The target was an orphan protein from Alteromonadales, or possibly one domain of it, and the binder was a nanobody (VHH). The site lay mostly on helices, where acidic side chains sat among hydrophobic ones.

Target sequence: METTEITKAQLLALLTSWKLGEIDAEALQNWMVTHYDPPEVKIGTGEAEWTQEAMNIVMNEYEIAKIAKFRLDNAQYAIDFVNCIESNFNQTKHLFIQDGFSD

Starting nanobody: EVQLVESGGGLVQPGGSLRLSCAASGFIFSVYDMSWVRQAPGKGLEWVATISDDGDTTDYVDSVKGRFTISRDNAKKSLYLQMNSLRAEDTAVYYCAAAVNPRRLKDLDFHYRGQGTLVTVSS

Residues are numbered sequentially along each chain, not by an antibody scheme. All structures and outcomes described here were computed rather than measured.

In the starting binder's CDR1, Ile28 lay against target Glu49, Trp50 and Glu53, Val31 against target Phe89, and Tyr32 against target Glu53 and Ile57. Asp53 of CDR2 formed a salt bridge with target Lys93. In CDR3, Val100, Arg104 and His111 gathered around target Glu61 and nearby isoleucines. Each design was made from the running best, initially this nanobody, and compared with it.

The first design combined R103A and R104Y in CDR3 and was predicted to impair binding severely. Binder Arg103 had only grazed target Ile97 and Asp103, whereas Arg104 had formed a salt bridge with target Glu61 and rested on Ile64. The variant could not be placed reliably on the target, so its contacts were unknown. Losing positive charge beside acidic residues was a plausible cause, but the two mutations could not be separated.

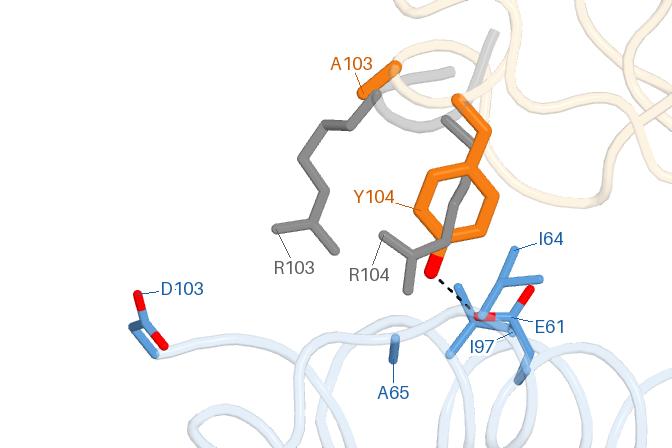
R104Y and R103A are shown with target Glu61, Ile64, Ile97 and Asp103, with old side chains in gray, new ones in orange and target residues in blue. Dashes in these pictures mark polar contacts in a single prediction; the description keeps to bonds found in a majority of the models.

F27K in CDR1, together with H111M in CDR3, was predicted to be strongly deleterious. Binder Phe27 had barely reached target Glu53, but His111 had packed against target Ile57, Asn60 and Glu61 and hydrogen-bonded to that glutamate. No dependable complex emerged. Methionine cannot reproduce the histidine's hydrogen bond, which may have contributed.

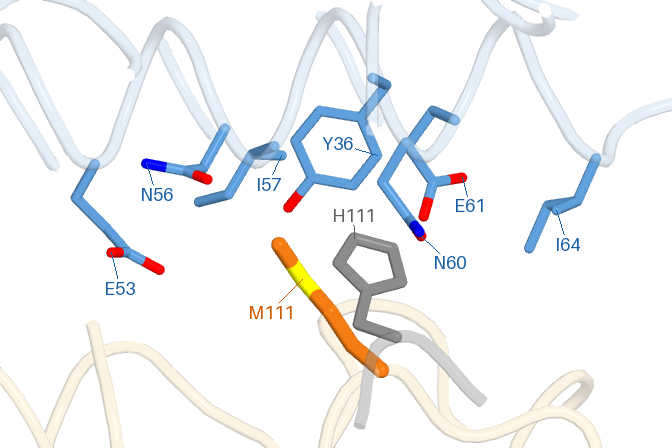
H111M is shown among target residues including Ile57, Asn60 and Glu61.

A design carrying R103F, R104K, H111T and Y112H, all in CDR3, was predicted to bind far more weakly. It replaced both binder residues that bonded to target Glu61, as well as Arg103 and Tyr112, whose contacts were faint, and its position on the target was uncertain. Lysine keeps arginine's charge and threonine can hydrogen-bond, but both have less reach than the residues they replaced, so similar chemistry may not have preserved the geometry.

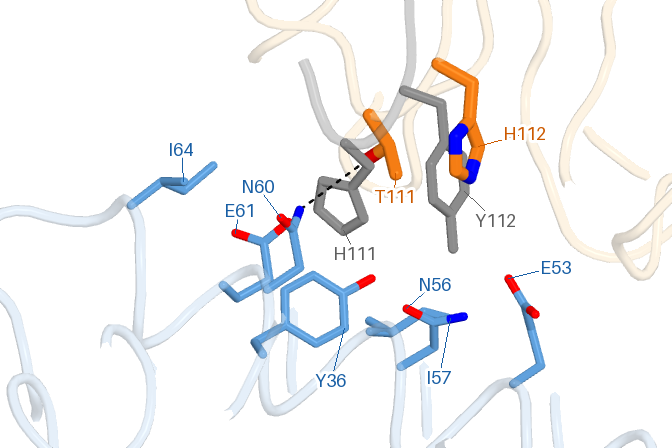
H111T and Y112H are shown near target Tyr36, Glu53, Asn56, Ile57, Asn60 and Glu61.

Pairing Y32E in CDR1 with Y112W in CDR3 was predicted to impair binding greatly. Binder Tyr32 had hydrogen-bonded to target Glu53 and packed against it and Ile57, while Tyr112 had only brushed the surface. The new side chains could not be located with confidence. A glutamate at binder position 32 would remove the ring and bring negative charge toward target Glu53, though the bulkier tryptophan may also have mattered.

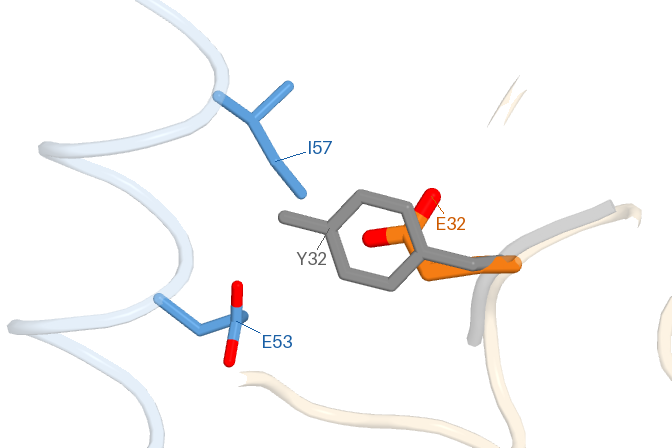
Y32E, laid onto the earlier design's pose, is shown with target Glu53 and Ile57.

The single mutation D53E in CDR2 was predicted to improve binding. Binder Asp53 had formed a salt bridge with target Lys93, and the glutamate kept that bridge while adding a hydrogen bond to target His94. Glutamate carries the same charge on a side chain one methylene longer, and that reach probably allowed it to serve both partners. This design became the running best.

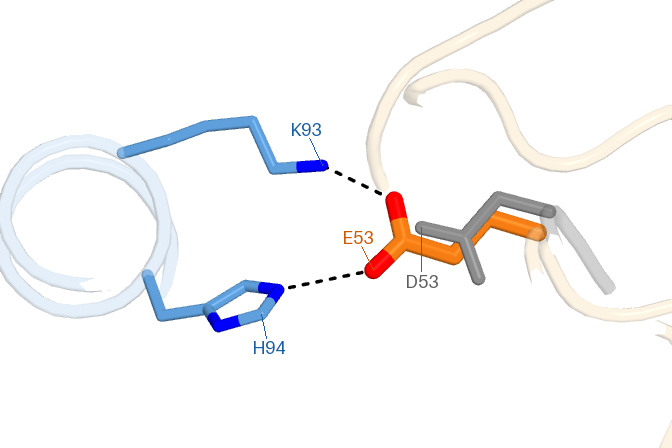
D53E is shown with target Lys93 and His94.

On that background, V100T and H111F in CDR3 were predicted to be highly deleterious. Binder Val100 had packed against target Ile57, Glu61 and Ile97; threonine kept Ile57 and gained a hydrogen bond to Glu61, but lost Ile97. Binder Phe111 still met target Ile57 and Asn60, but lacked the histidine's packing and hydrogen bond with Glu61. The new polar contact apparently did not make up for what the pair gave away.

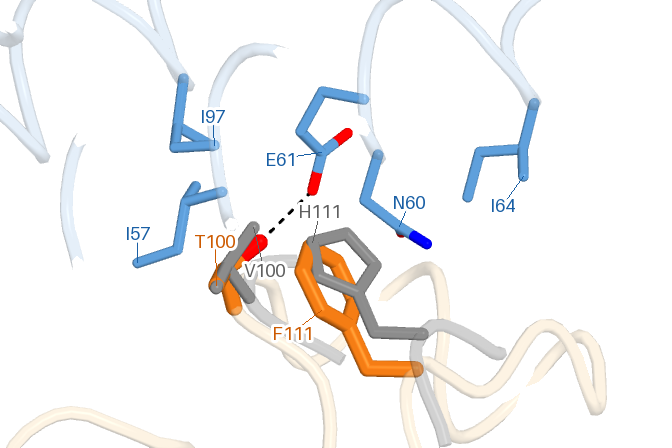
H111F and V100T are shown with target Ile57, Asn60, Glu61 and Ile97.

With V100W and N101V in CDR3, the nanobody was predicted to bind much more weakly. Binder Val100 had sat against target Ile57, Glu61 and Ile97, and Asn101 had also met Ile97 in the starting complex. The variant had no trustworthy bound arrangement. Tryptophan may have been too large for a space that suited valine, although its effect was not isolated.

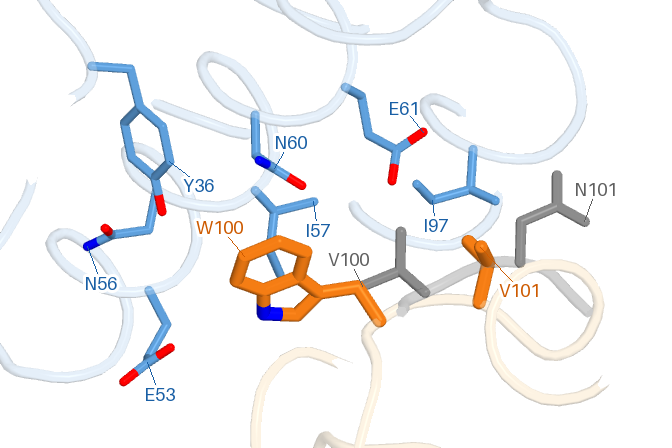
V100W and N101V are shown among target residues including Ile57, Glu61 and Ile97.

The CDR3 mutations V100L, N101G, R103G and K106R were together predicted to impair binding severely. In the running best, binder Arg103 formed a salt bridge with target Asp103, while Lys106 had no lasting contact. The variant's contacts could not be established. Removing that bridge, reshaping position 100 and loosening the loop with glycines could each have played a part.

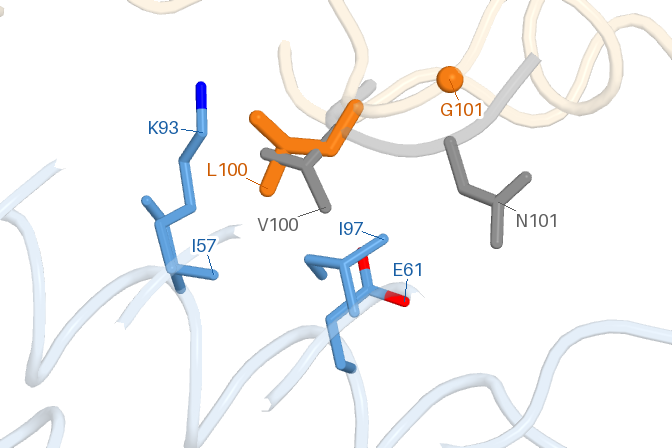
V100L and N101G are shown with target Ile57, Glu61, Lys93 and Ile97.

H111D, made alone in CDR3, was predicted to be strongly deleterious. Where binder His111 had packed against target Ile57, Asn60 and Glu61 and hydrogen-bonded to Glu61, aspartate put a negative charge close to that same glutamate. Binder Tyr32 also lost its packing against target Ile57. Here the loss could be assigned to one position, and it probably reflected both charge repulsion and the missing ring.

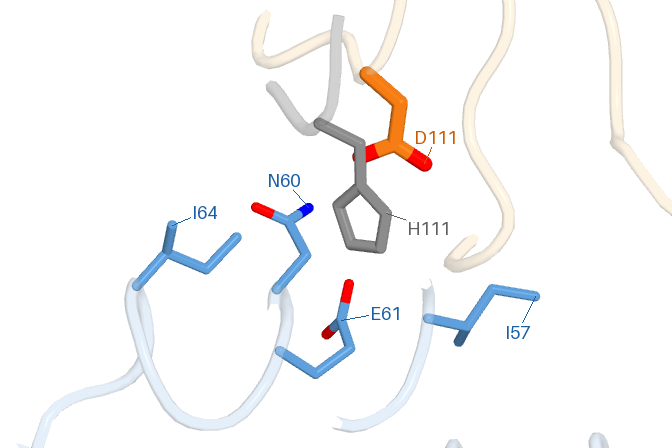
H111D is shown with target Ile57, Asn60, Glu61 and Ile64.

A design spanning all three CDRs, with Y32N, E53D, R103L and Y112R, was predicted to bind far more weakly. It removed the binder ring that lay on target Glu53 and Ile57, shortened the side chain that reached target His94, and took away the charge paired with target Asp103. No reliable complex was available to show what replaced these contacts, and no one mutation could be blamed.

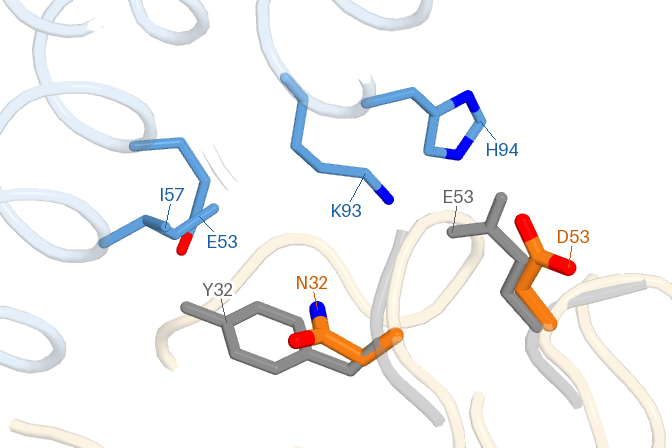
Y32N and E53D, laid onto the earlier design's pose, are shown with target Glu53, Ile57, Lys93 and His94.

S30R in CDR1 and D109L in CDR3 were jointly predicted to be beneficial. Binder Ser30 had made no persistent contact, whereas Arg30 lay against target Trp50, and arginine's long chain and flat, charged tip generally suit an aromatic ring. Binder position 109 only skimmed target Ile64 before and after. The new packing may have helped, as may removing a negative charge near an acidic target. Both mutations joined D53E in the running best.

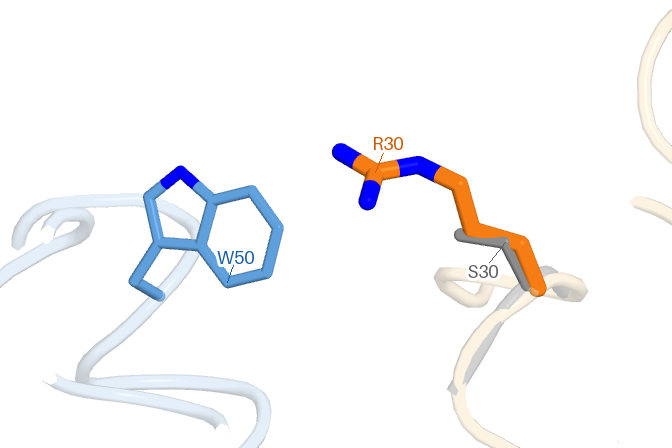
S30R is shown with target Trp50.

Next came R30H and D33Y in CDR1 with A99G and L108G in CDR3, a design predicted to bind more tightly. Binder His30 kept only a light touch on target Trp50, and positions 33, 99 and 108 had no stable target contact before or after. Elsewhere, binder Arg104 gained a salt bridge with target Asp103, while binder Arg103 traded its bridge to that residue for a hydrogen bond to its backbone. Binder Glu53 lost its hydrogen bond to target His94.

The mutated residues' own contacts did not explain the gain. The glycines may have let CDR3 settle differently, or losing another aspartate may have helped. All four mutations were carried into the running best.

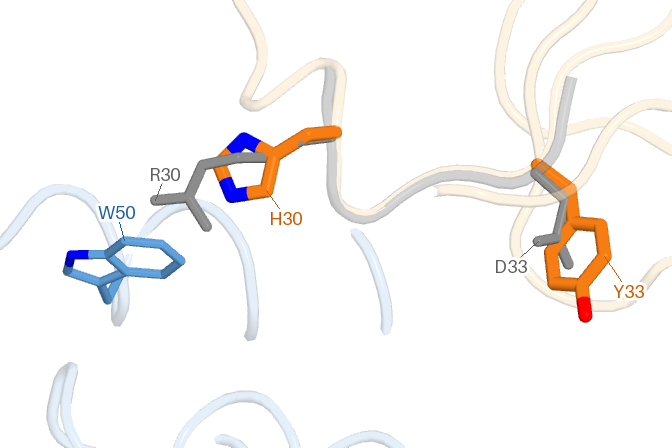
R30H and D33Y are shown with target Trp50.

The combination of H30R, E53D, R103E and K106R, spread over the three CDRs, was predicted to impair binding. Binder Arg30 packed against target Trp50 again, Asp53 kept the bridge to target Lys93, and position 106 still had no steady partner. However, binder Glu103 lost the arginine's hydrogen bond to the backbone of target Asp103, and Arg104 lost its bridge to that aspartate. Charge reversal near an acidic residue was a likely, though not isolated, explanation.

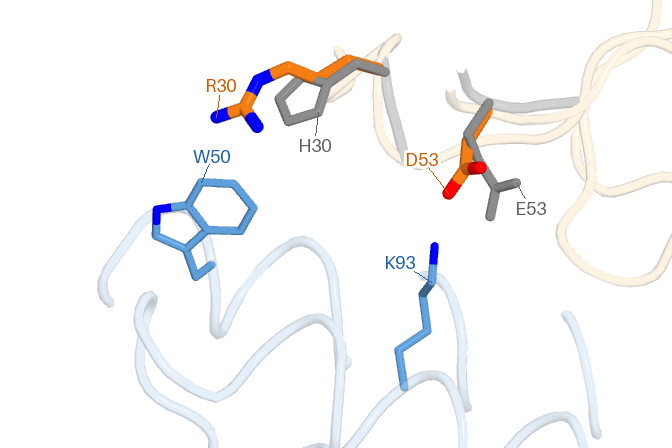
E53D and H30R are shown with target Trp50 and Lys93.

F27H in CDR1 with N101Y in CDR3 was predicted to be highly deleterious. In the running best, binder Phe27 only grazed target Glu53, and Asn101 only grazed target Glu61 and Asp103. The variant could not be positioned reliably, and such faint contacts did not account for so large a loss. Either residue may have supported the shape of its loop.

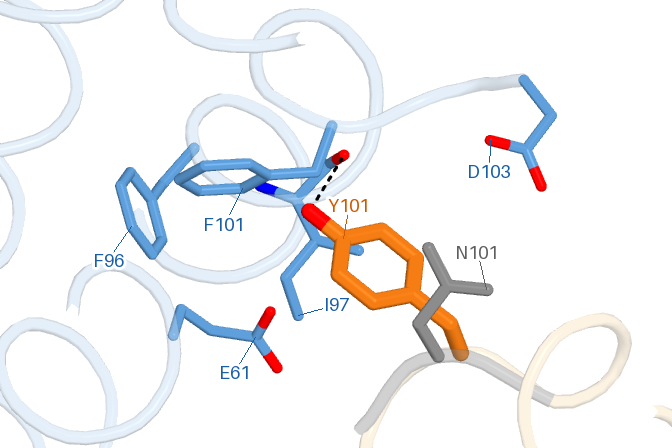
N101Y is shown with target Glu61, Phe96, Ile97, Phe101 and Asp103.

A design with Y32W in CDR1 and Y112K in CDR3 was predicted to bind much more weakly. Binder Tyr32 had hydrogen-bonded to target Glu53 and packed against Ile57, and by this stage Tyr112 had a hydrogen bond to target Tyr36. No convincing complex was obtained. Tryptophan is aromatic but larger and lacks tyrosine's hydroxyl, so the pair of mutations may have disrupted both bonds.

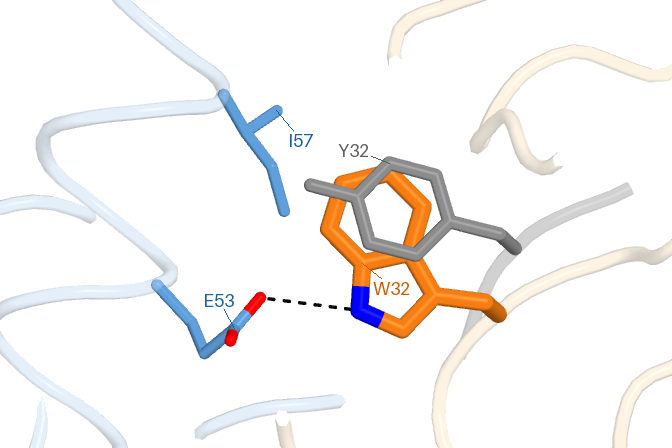
Y32W is shown with target Glu53 and Ile57.

Introducing V31S in CDR1 and R104Y in CDR3 was predicted to impair binding greatly. Binder Ser31 retained valine's packing against target Phe89 and its backbone hydrogen bond to Lys93. Binder Tyr104 still touched target Ala65, but lost arginine's contact with Ile64 and its salt bridges to Glu61 and Asp103. Binder Arg103 and Tyr112 also lost their hydrogen bonds. New contacts from binder Glu53 to target His94, and from binder Asn101 to target Glu61 and Ile97, did not compensate. The pattern pointed toward the missing arginine without excluding a cost from serine.

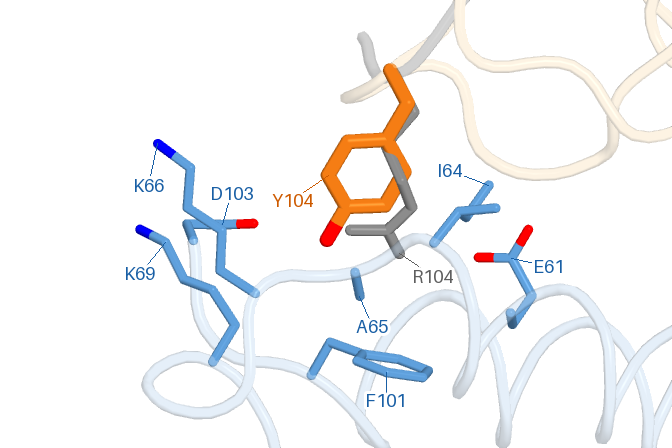
R104Y is shown among target residues including Glu61, Ile64, Ala65 and Asp103.

I28Y alone, in CDR1, was predicted to be strongly deleterious. Binder Tyr28 kept isoleucine's packing against target Glu49, Trp50 and Glu53 and its backbone hydrogen bond to Glu53, and it also reached Phe89. Across the interface, however, binder Arg103 and Arg104 lost their bonds to target Asp103. The larger ring may have shifted the whole nanobody, a reminder to inspect distant contacts before trusting a local gain.

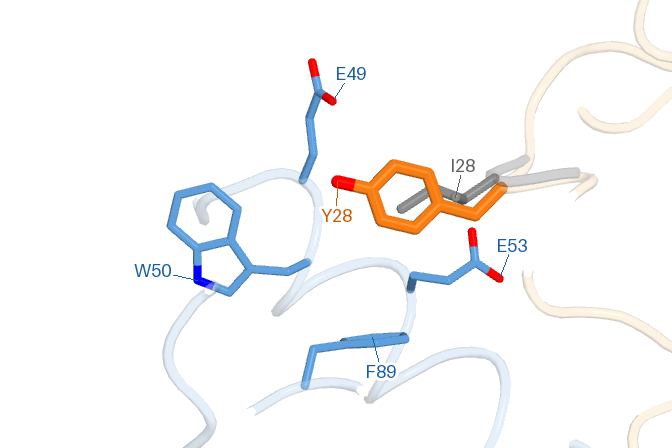
I28Y is shown with target Glu49, Trp50, Glu53 and Phe89.

The overall best design carried S30H, D33Y, D53E, A99G, L108G and D109L relative to the start. It was predicted to bind far more tightly than the starting nanobody, and its interface was modelled with confidence.

Final nanobody: EVQLVESGGGLVQPGGSLRLSCAASGFIFHVYYMSWVRQAPGKGLEWVATISEDGDTTDYVDSVKGRFTISRDNAKKSLYLQMNSLRAEDTAVYYCAAGVNPRRLKDGLFHYRGQGTLVTVSS

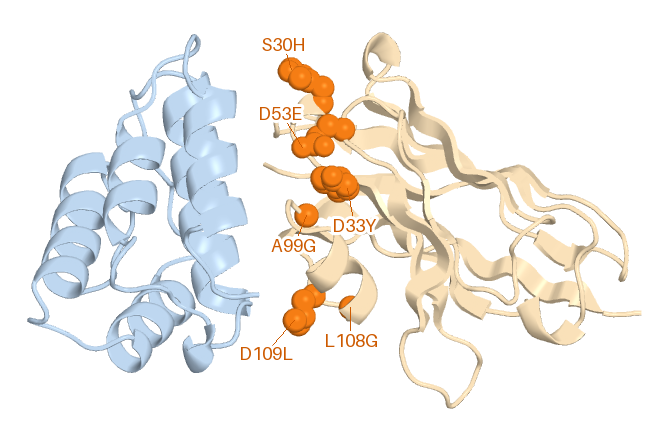
The whole final complex is shown with the target in pale blue, the binder in pale orange and the side chains that differ from the start as orange spheres.

Taken together, the predictions favored a binder that met the target's acidic residues with positive charges or hydrogen-bond donors while covering the hydrophobic residues beside them. In CDR3, that meant a compact Val100 on target Ile57 and Ile97, His111 bonded to target Glu61, Arg104 bridging target Glu61 and Asp103, Arg103 at the backbone of target Asp103, and Tyr112 bonded to target Tyr36. In CDR1, it meant aliphatic Ile28 and Val31 against target Trp50 and Phe89 respectively, with Tyr32 on target Glu53 and Ile57. An acidic side chain suited binder position 53, opposite target Lys93, and glutamate was preferred to aspartate.

The predictions disfavored aspartate at binder position 111 and tyrosine at 28, each tested alone. Less directly, through combined mutations, they argued against acids at 32 or 103, large rings at 100 or 101, and replacing Tyr32 or Arg104. They favored keeping the central contacts intact and making changes around them.